User: The target is the tail terminator from Streptomyces: MTAYLLPDSEAIVIEAVGVYLDKEFGVKPTIRVAMPNDWYDLFPLVMIRKSSGTARDSNHLDAGVFTVHAFHNSRREASLLARQVRASLKAACTERFRSKSEPGNPGLSHFKEVTGPLYSPGDTQLNHPDVHRFVASYIVHSHR

The starting binder is an antibody Fv: VH: QVQLQESGPGLVKPSETLSLTCTVSGFSLTDFSGHWVRQAPGKGLEWLGVIYSDRGTLYNTPFTSRLTISVDTSKNQFSLKLSSVTAADTAVYYCARMPDQIFDHWGQGTLVTVSS VL: EIVLTQSPDFQSVTPKEKVTITCRASQSVLKQLHWYQQKPDQSPKLLIKHASTLESGIPSRFSGSGSGTDFTLTINSLEAEDAATYYCQQSFINLRTFGQGTKLEIK

Predicted complex (target, then binder):
Amino acid sequence: MTAYLLPDSEAIVIEAVGVYLDKEFGVKPTIRVAMPNDWYDLFPLVMIRKSSGTARDSNHLDAGVFTVHAFHNSRREASLLARQVRASLKAACTERFRSKSEPGNPGLSHFKEVTGPLYSPGDTQLNHPDVHRFVASYIVHSHR
Amino acid sequence: QVQLQESGPGLVKPSETLSLTCTVSGFSLTDFSGHWVRQAPGKGLEWLGVIYSDRGTLYNTPFTSRLTISVDTSKNQFSLKLSSVTAADTAVYYCARMPDQIFDHWGQGTLVTVSS
Amino acid sequence: EIVLTQSPDFQSVTPKEKVTITCRASQSVLKQLHWYQQKPDQSPKLLIKHASTLESGIPSRFSGSGSGTDFTLTINSLEAEDAATYYCQQSFINLRTFGQGTKLEIK
């Protein structure tokens, strides 16, 4: 059996979310997979991290669990951003988005909500009153 | 102690690339974002873009195809390149930092004239 | 994009008068609205942050108010040194924008 390298599913997901947020809602938040030192200055900010996942279909398919954090300067706007990310990721999966930045143009194909957007203001050392976060988790399949 | 200073050519020919460098001291670009703002003669302030501490960039919509902002953290410098310039790009160019979403320190500004 | 519209564009003022400058945002920015002063041939200088908080070292004759879409910068008892151009700036979204500016001149 020849070794098979699955695509970088985090890279595909952040690309898809960026494309669909702009396409569907005309919004261009900062999108990251890790929190930079100046993260507070990046708002509105979407942080997406793969928290779990398994290979499927003889290692052709990666079934990843992605945790999405939506940050904004108000609770209402953070909630809206979180719901826009959900809609964008669902649409990208439904339309079988293909990455243009990753080698081999890998795609997305499945969307399942594990936990919908819930208010989670976060554990920040500075406790700024204008830091608001919603957190959600989604299953997304990626493939070549 | 916090200082920013712009440097680069004051005259650029049309269709060429405008290139500026901001040298910072008193803080590190590994911890703070760097911003470029310009002001055409007699006009208001126009935000051009930012480079974040993780080297990610965001450019104002009219400039997304022409603007490149980069950083050299070892020299504590960040730079602007604006391609395909016209007379409309003649302006004073400022670099600035924006901790906590506020422009608290600005460079002194450098005039760049786009002329044949 | 959030458009900030200042009023007036220009104002000729007499020393010791109260001066009011407004900034209107095209959508709510909550209190993420800041004011800068720019004197001729100088860099902008921060005056007011988060709509109403006076920056350290700025004279108490300056004050700010408002939230949402309507904001006001007030100069109580104008001094000659306050002749400058004033800009509002929003930080509610990462695409930063400035108002077009309000120029104050002394009569």

What is the site like?

Reply: It includes an acidic stretch of loop and helix from P36 to P44, the strand residues T30 and R32, and a patch around H72, N73 and E77. Target residues have no prefix, while H: and L: mark the antibody's heavy and light chains, each numbered sequentially. All structures and binding effects here are computed predictions, not laboratory measurements.

User: What do H:Y52→W and L:N94→M do?

Reply: Predicted affinity is much lower. In the parent sequence, H:Y52 rests against L42, and L:N94 hydrogen-bonds to T30 and contacts P44. The mutant cannot be placed reliably, so neither mutation can be singled out.

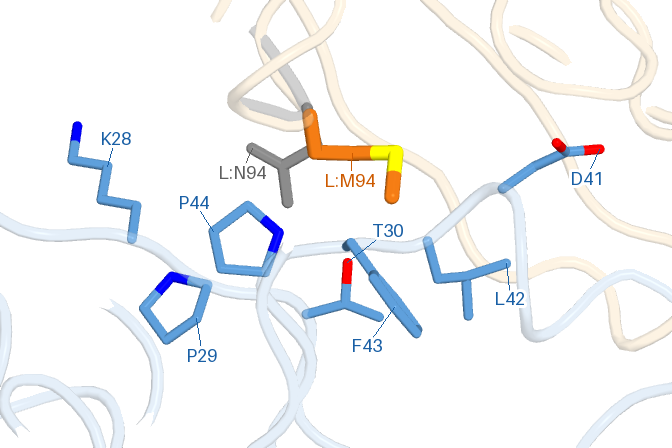
L:N94→M near T30 and P44, overlaid on the parent's pose, with the old side chain gray, the new one orange and target residues blue. These views use one predicted model apiece and draw its polar contacts as dashes; the text follows the consensus of the predictions, so the two can differ.

User: And L:I93→N with L:R96→H?

Reply: This mutant ranks worse. L:I93 only grazes F43 and P44, but L:R96 hydrogen-bonds to the D41 backbone. The shorter histidine may not reach it, though the new pose is uncertain.

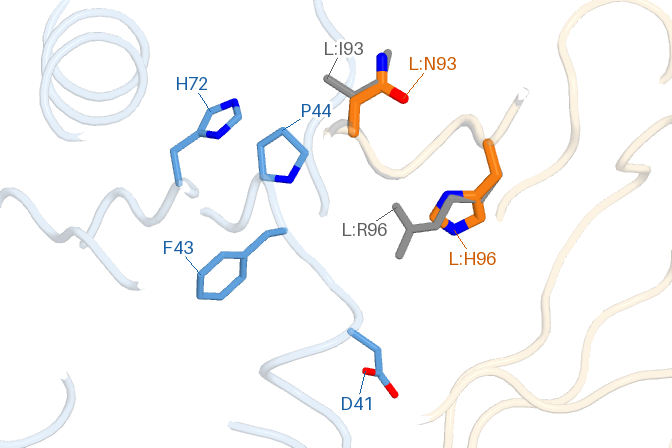
L:I93→N and L:R96→H beside D41, F43 and P44.

User: What about H:S53→Y and L:S91→T?

Reply: They are predicted to impair binding severely. H:S53 hydrogen-bonds to D38 through both backbone and side chain, while L:S91 brushes N73. No dependable pose emerges; tyrosine may be too bulky for the serine's place.

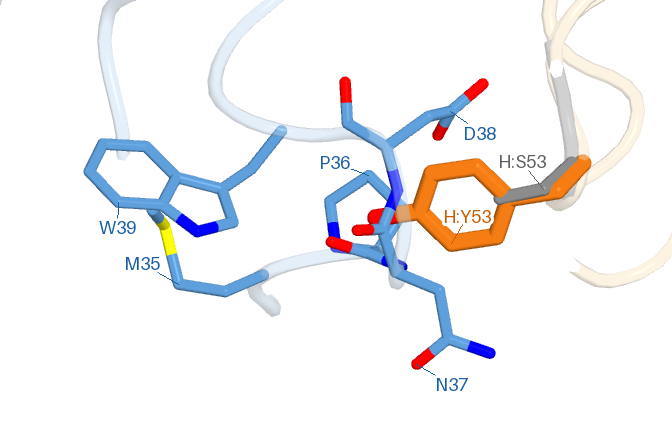
H:S53→Y near N37 and D38, overlaid on the parent's pose.

User: How do H:Y52→H and H:D100→N fare?

Reply: The modelled interface improves, and this mutant becomes the parent sequence. Histidine keeps the L42 contact and also lies against D38, hydrogen-bonding to it. H:N100 retains aspartate's Y40 contact and backbone hydrogen bond to D41 without holding a negative charge beside that acid. Either mutation could explain the gain. Elsewhere, H:S53 adds bonds to the N37 and D38 backbones, and L:N94 leaves P44.

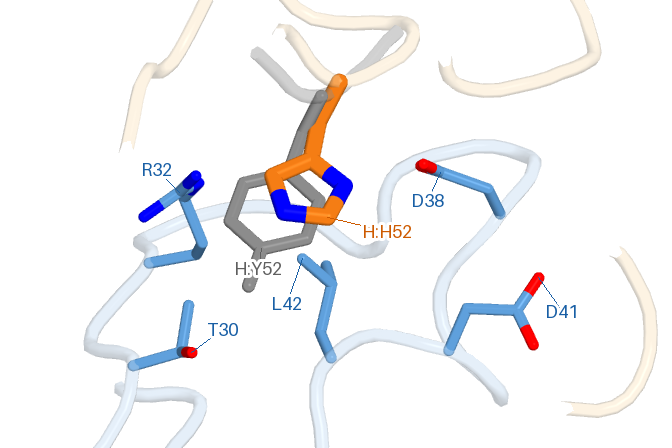
H:Y52→H beside D38 and L42.

User: What happens with H:N100→V and L:N94→G?

Reply: The mutant ranks far worse. These asparagines contact Y40 and D41, and T30, respectively. Glycine has no side chain to bond with T30, and branched valine might distort the heavy-chain loop, but there is no trustworthy pose to confirm either idea.

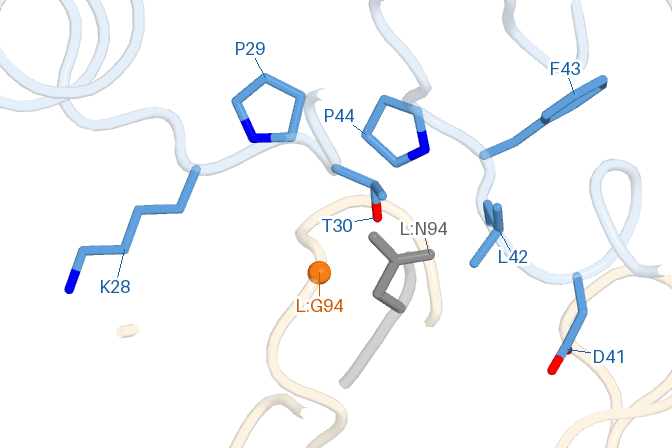
L:N94→G near K28, T30 and P44.

User: And H:D31→S with H:D54→W?

Reply: Predicted affinity is far lower. In the parent sequence, H:D31 hydrogen-bonds to N37, while H:D54 sits against P36 and forms a salt bridge with R32. The mutant's placement is unresolved, but tryptophan cannot supply that charge pairing, a plausible cost.

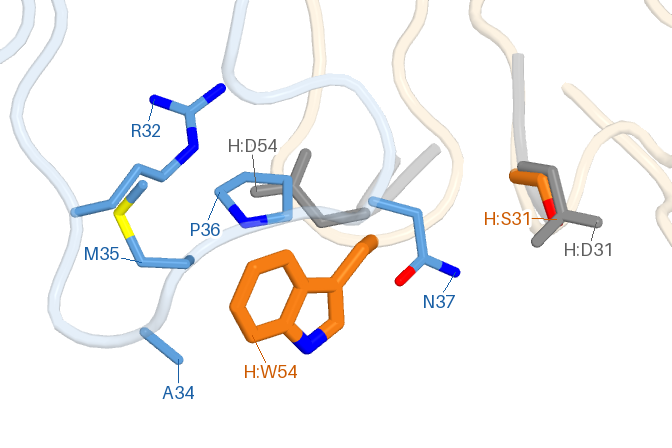
H:D54→W and H:D31→S near R32, P36 and N37, overlaid on the parent's pose.

User: What comes of H:G34→N and L:L30→G?

Reply: They are predicted to improve binding, and both carry forward. H:34 has no stable target contact before or after, and glycine gives up leucine's light touch on S74. H:S33 gains a hydrogen bond to D38, while H:H52 loses its packing there. The benefit may be indirect, through loop shape.

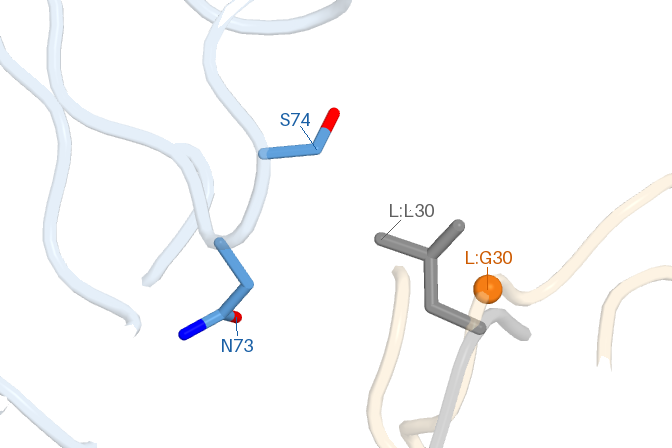
L:L30→G beside N73 and S74.

User: How about L:F92→T and L:N94→Q?

Reply: The modelled interface deteriorates sharply. L:F92 lies against H72 and E77, whereas threonine only skims the area. Glutamine trades asparagine's hydrogen bonds with T30 and the K28 backbone for contact with L42 and a bond to its backbone. H:D54 also loses packing against R32. Both mutations may contribute.

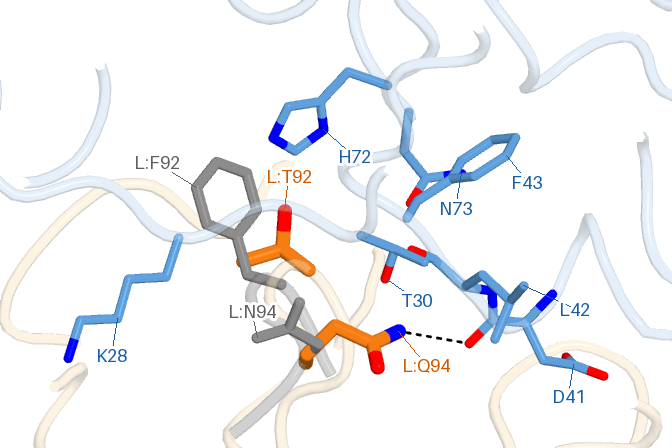
L:N94→Q and L:F92→T with K28, T30, L42 and H72.

User: What do H:F32→Y and L:F92→K give?

Reply: Predicted affinity is lower. Either ring at H:32 just brushes D38, and lysine still meets H72 and E77 as phenylalanine does. The contacts do not explain the decline.

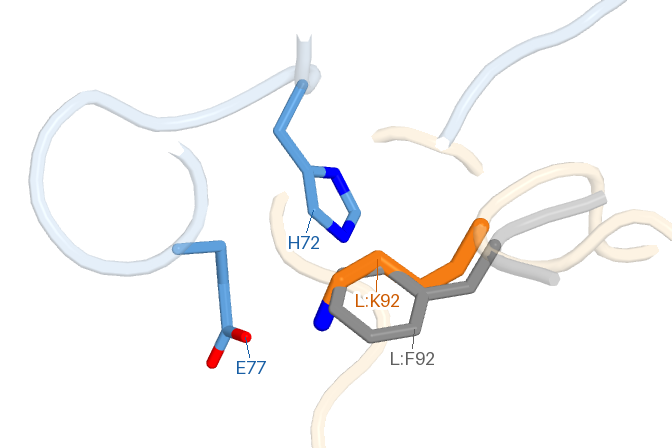
L:F92→K beside H72 and E77.

User: And H:Q101→I with L:F92→W?

Reply: That pair ranks worse. Isoleucine keeps the Y40 packing and backbone bond to D41, but loses glutamine's hydrogen bonds to N73 and the Y40 backbone. Tryptophan retains H72 and E77, adding contact and a backbone bond to N73. The bonds from H:D31 to N37 and H:S33 to D38 also disappear, so polar losses may outweigh the additions.

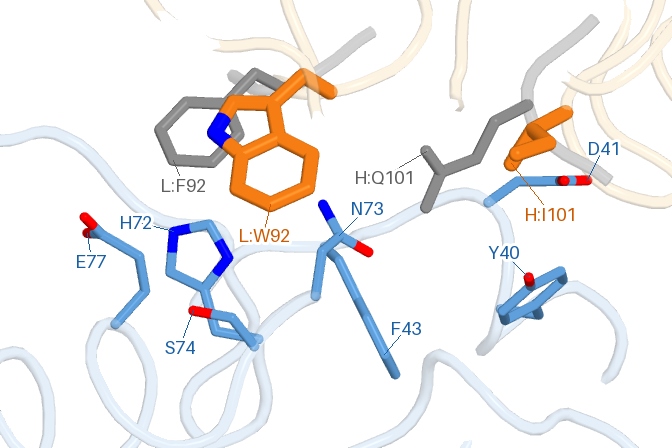
L:F92→W and H:Q101→I among Y40, H72, N73 and E77.

User: What about H:P99→S and L:S52→T?

Reply: Predicted affinity is higher, and both join the parent sequence. Serine, like proline, only grazes D41, and neither residue at L:52 holds a steady target contact. However, H:M98 now settles against D41, perhaps because removing proline lets the loop adjust. The two mutations' shares are unknown.

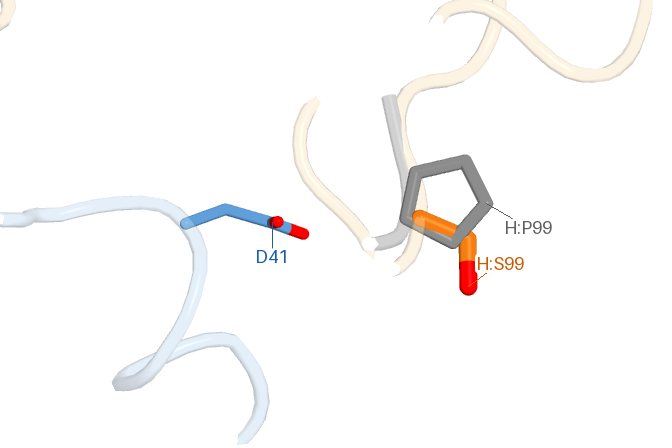
H:P99→S beside D41.

User: How do H:S53→K and L:F92→L fare?

Reply: They are predicted to impair binding greatly. H:S53 forms a hydrogen-bond network with N37 and D38, which a long lysine probably disrupts. Leucine also replaces the ring against H72 and E77. The mutant's pose is too uncertain to show new contacts.

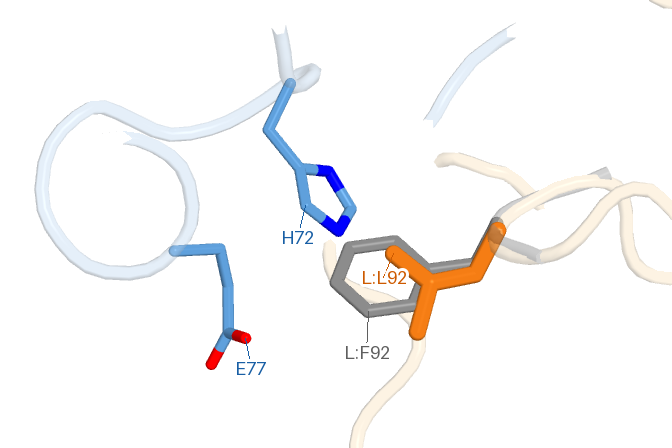
L:F92→L near H72 and E77, overlaid on the parent's pose.

User: What happens with H:Q101→E and L:Q32→Y?

Reply: This mutant ranks far worse and has no reliable placement. H:Q101 bonds with Y40, D41 and N73, and L:Q32 rests against N73. Glutamate lacks the amide's hydrogen-bond donor and may repel D41, while tyrosine could crowd N73.

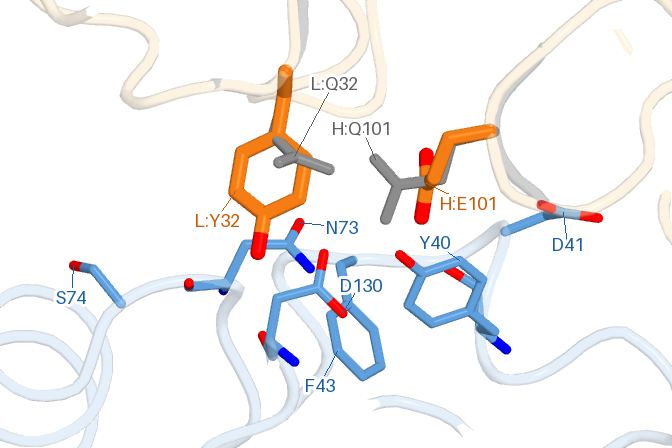
H:Q101→E and L:Q32→Y near Y40, D41 and N73, overlaid on the parent's pose.

User: And H:N100→R with L:I93→L?

Reply: Predicted affinity is essentially unchanged, so the parent sequence stays. Arginine preserves the Y40 and D41 contacts and reaches H128, forming a hydrogen bond. Leucine skims F43 and P44 just as isoleucine does. An added contact need not bring a net gain.

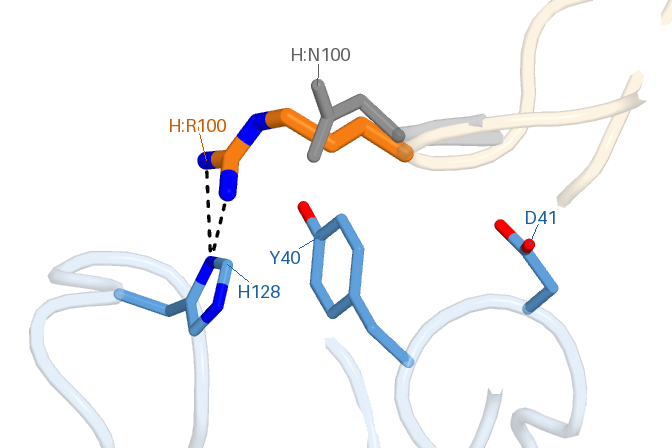
H:N100→R with Y40, D41 and H128.

User: Which design ranks best overall?

Reply: It combines H:G34→N, H:Y52→H, H:P99→S, H:D100→N, L:L30→G and L:S52→T: VH: QVQLQESGPGLVKPSETLSLTCTVSGFSLTDFSNHWVRQAPGKGLEWLGVIHSDRGTLYNTPFTSRLTISVDTSKNQFSLKLSSVTAADTAVYYCARMSNQIFDHWGQGTLVTVSS VL: EIVLTQSPDFQSVTPKEKVTITCRASQSVGKQLHWYQQKPDQSPKLLIKHATTLESGIPSRFSGSGSGTDFTLTINSLEAEDAATYYCQQSFINLRTFGQGTKLEIK

It ranks far better than the start, and its interface is predicted with moderate confidence.

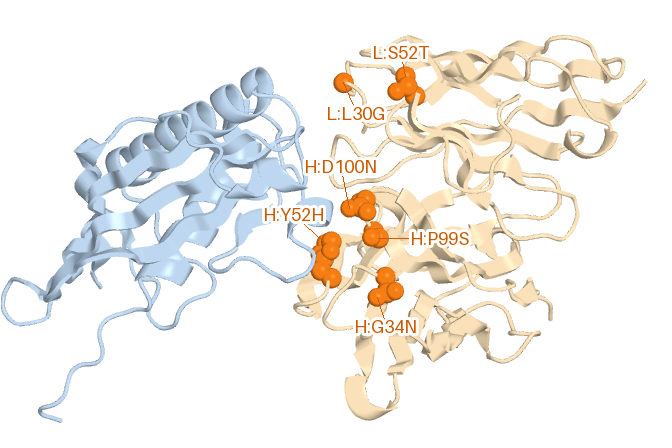
The final complex, with the target pale blue, the binder pale orange and side chains that differ from the start as orange spheres.

User: What does this target want from a binder?

Reply: The predictions favor polar partners around N37 and D38: H:T30, H:D31, H:S33, H:H52 and a small serine at H:53, with acidic H:D54 pairing with R32. At Y40 and D41, they favor glutamine at H:101 and a non-acidic polar residue at H:100, either asparagine or arginine, supported by H:M98 and L:R96. On the light chain, they favor phenylalanine at L:92 against H72 and E77, and asparagine at L:94 for K28 and T30.

They argue against negative charge beside D41, bulky residues at H:53 or H:54, and replacing L:F92, L:N94 or H:Q101. Because the mutations come in pairs, each single-position preference remains an inference.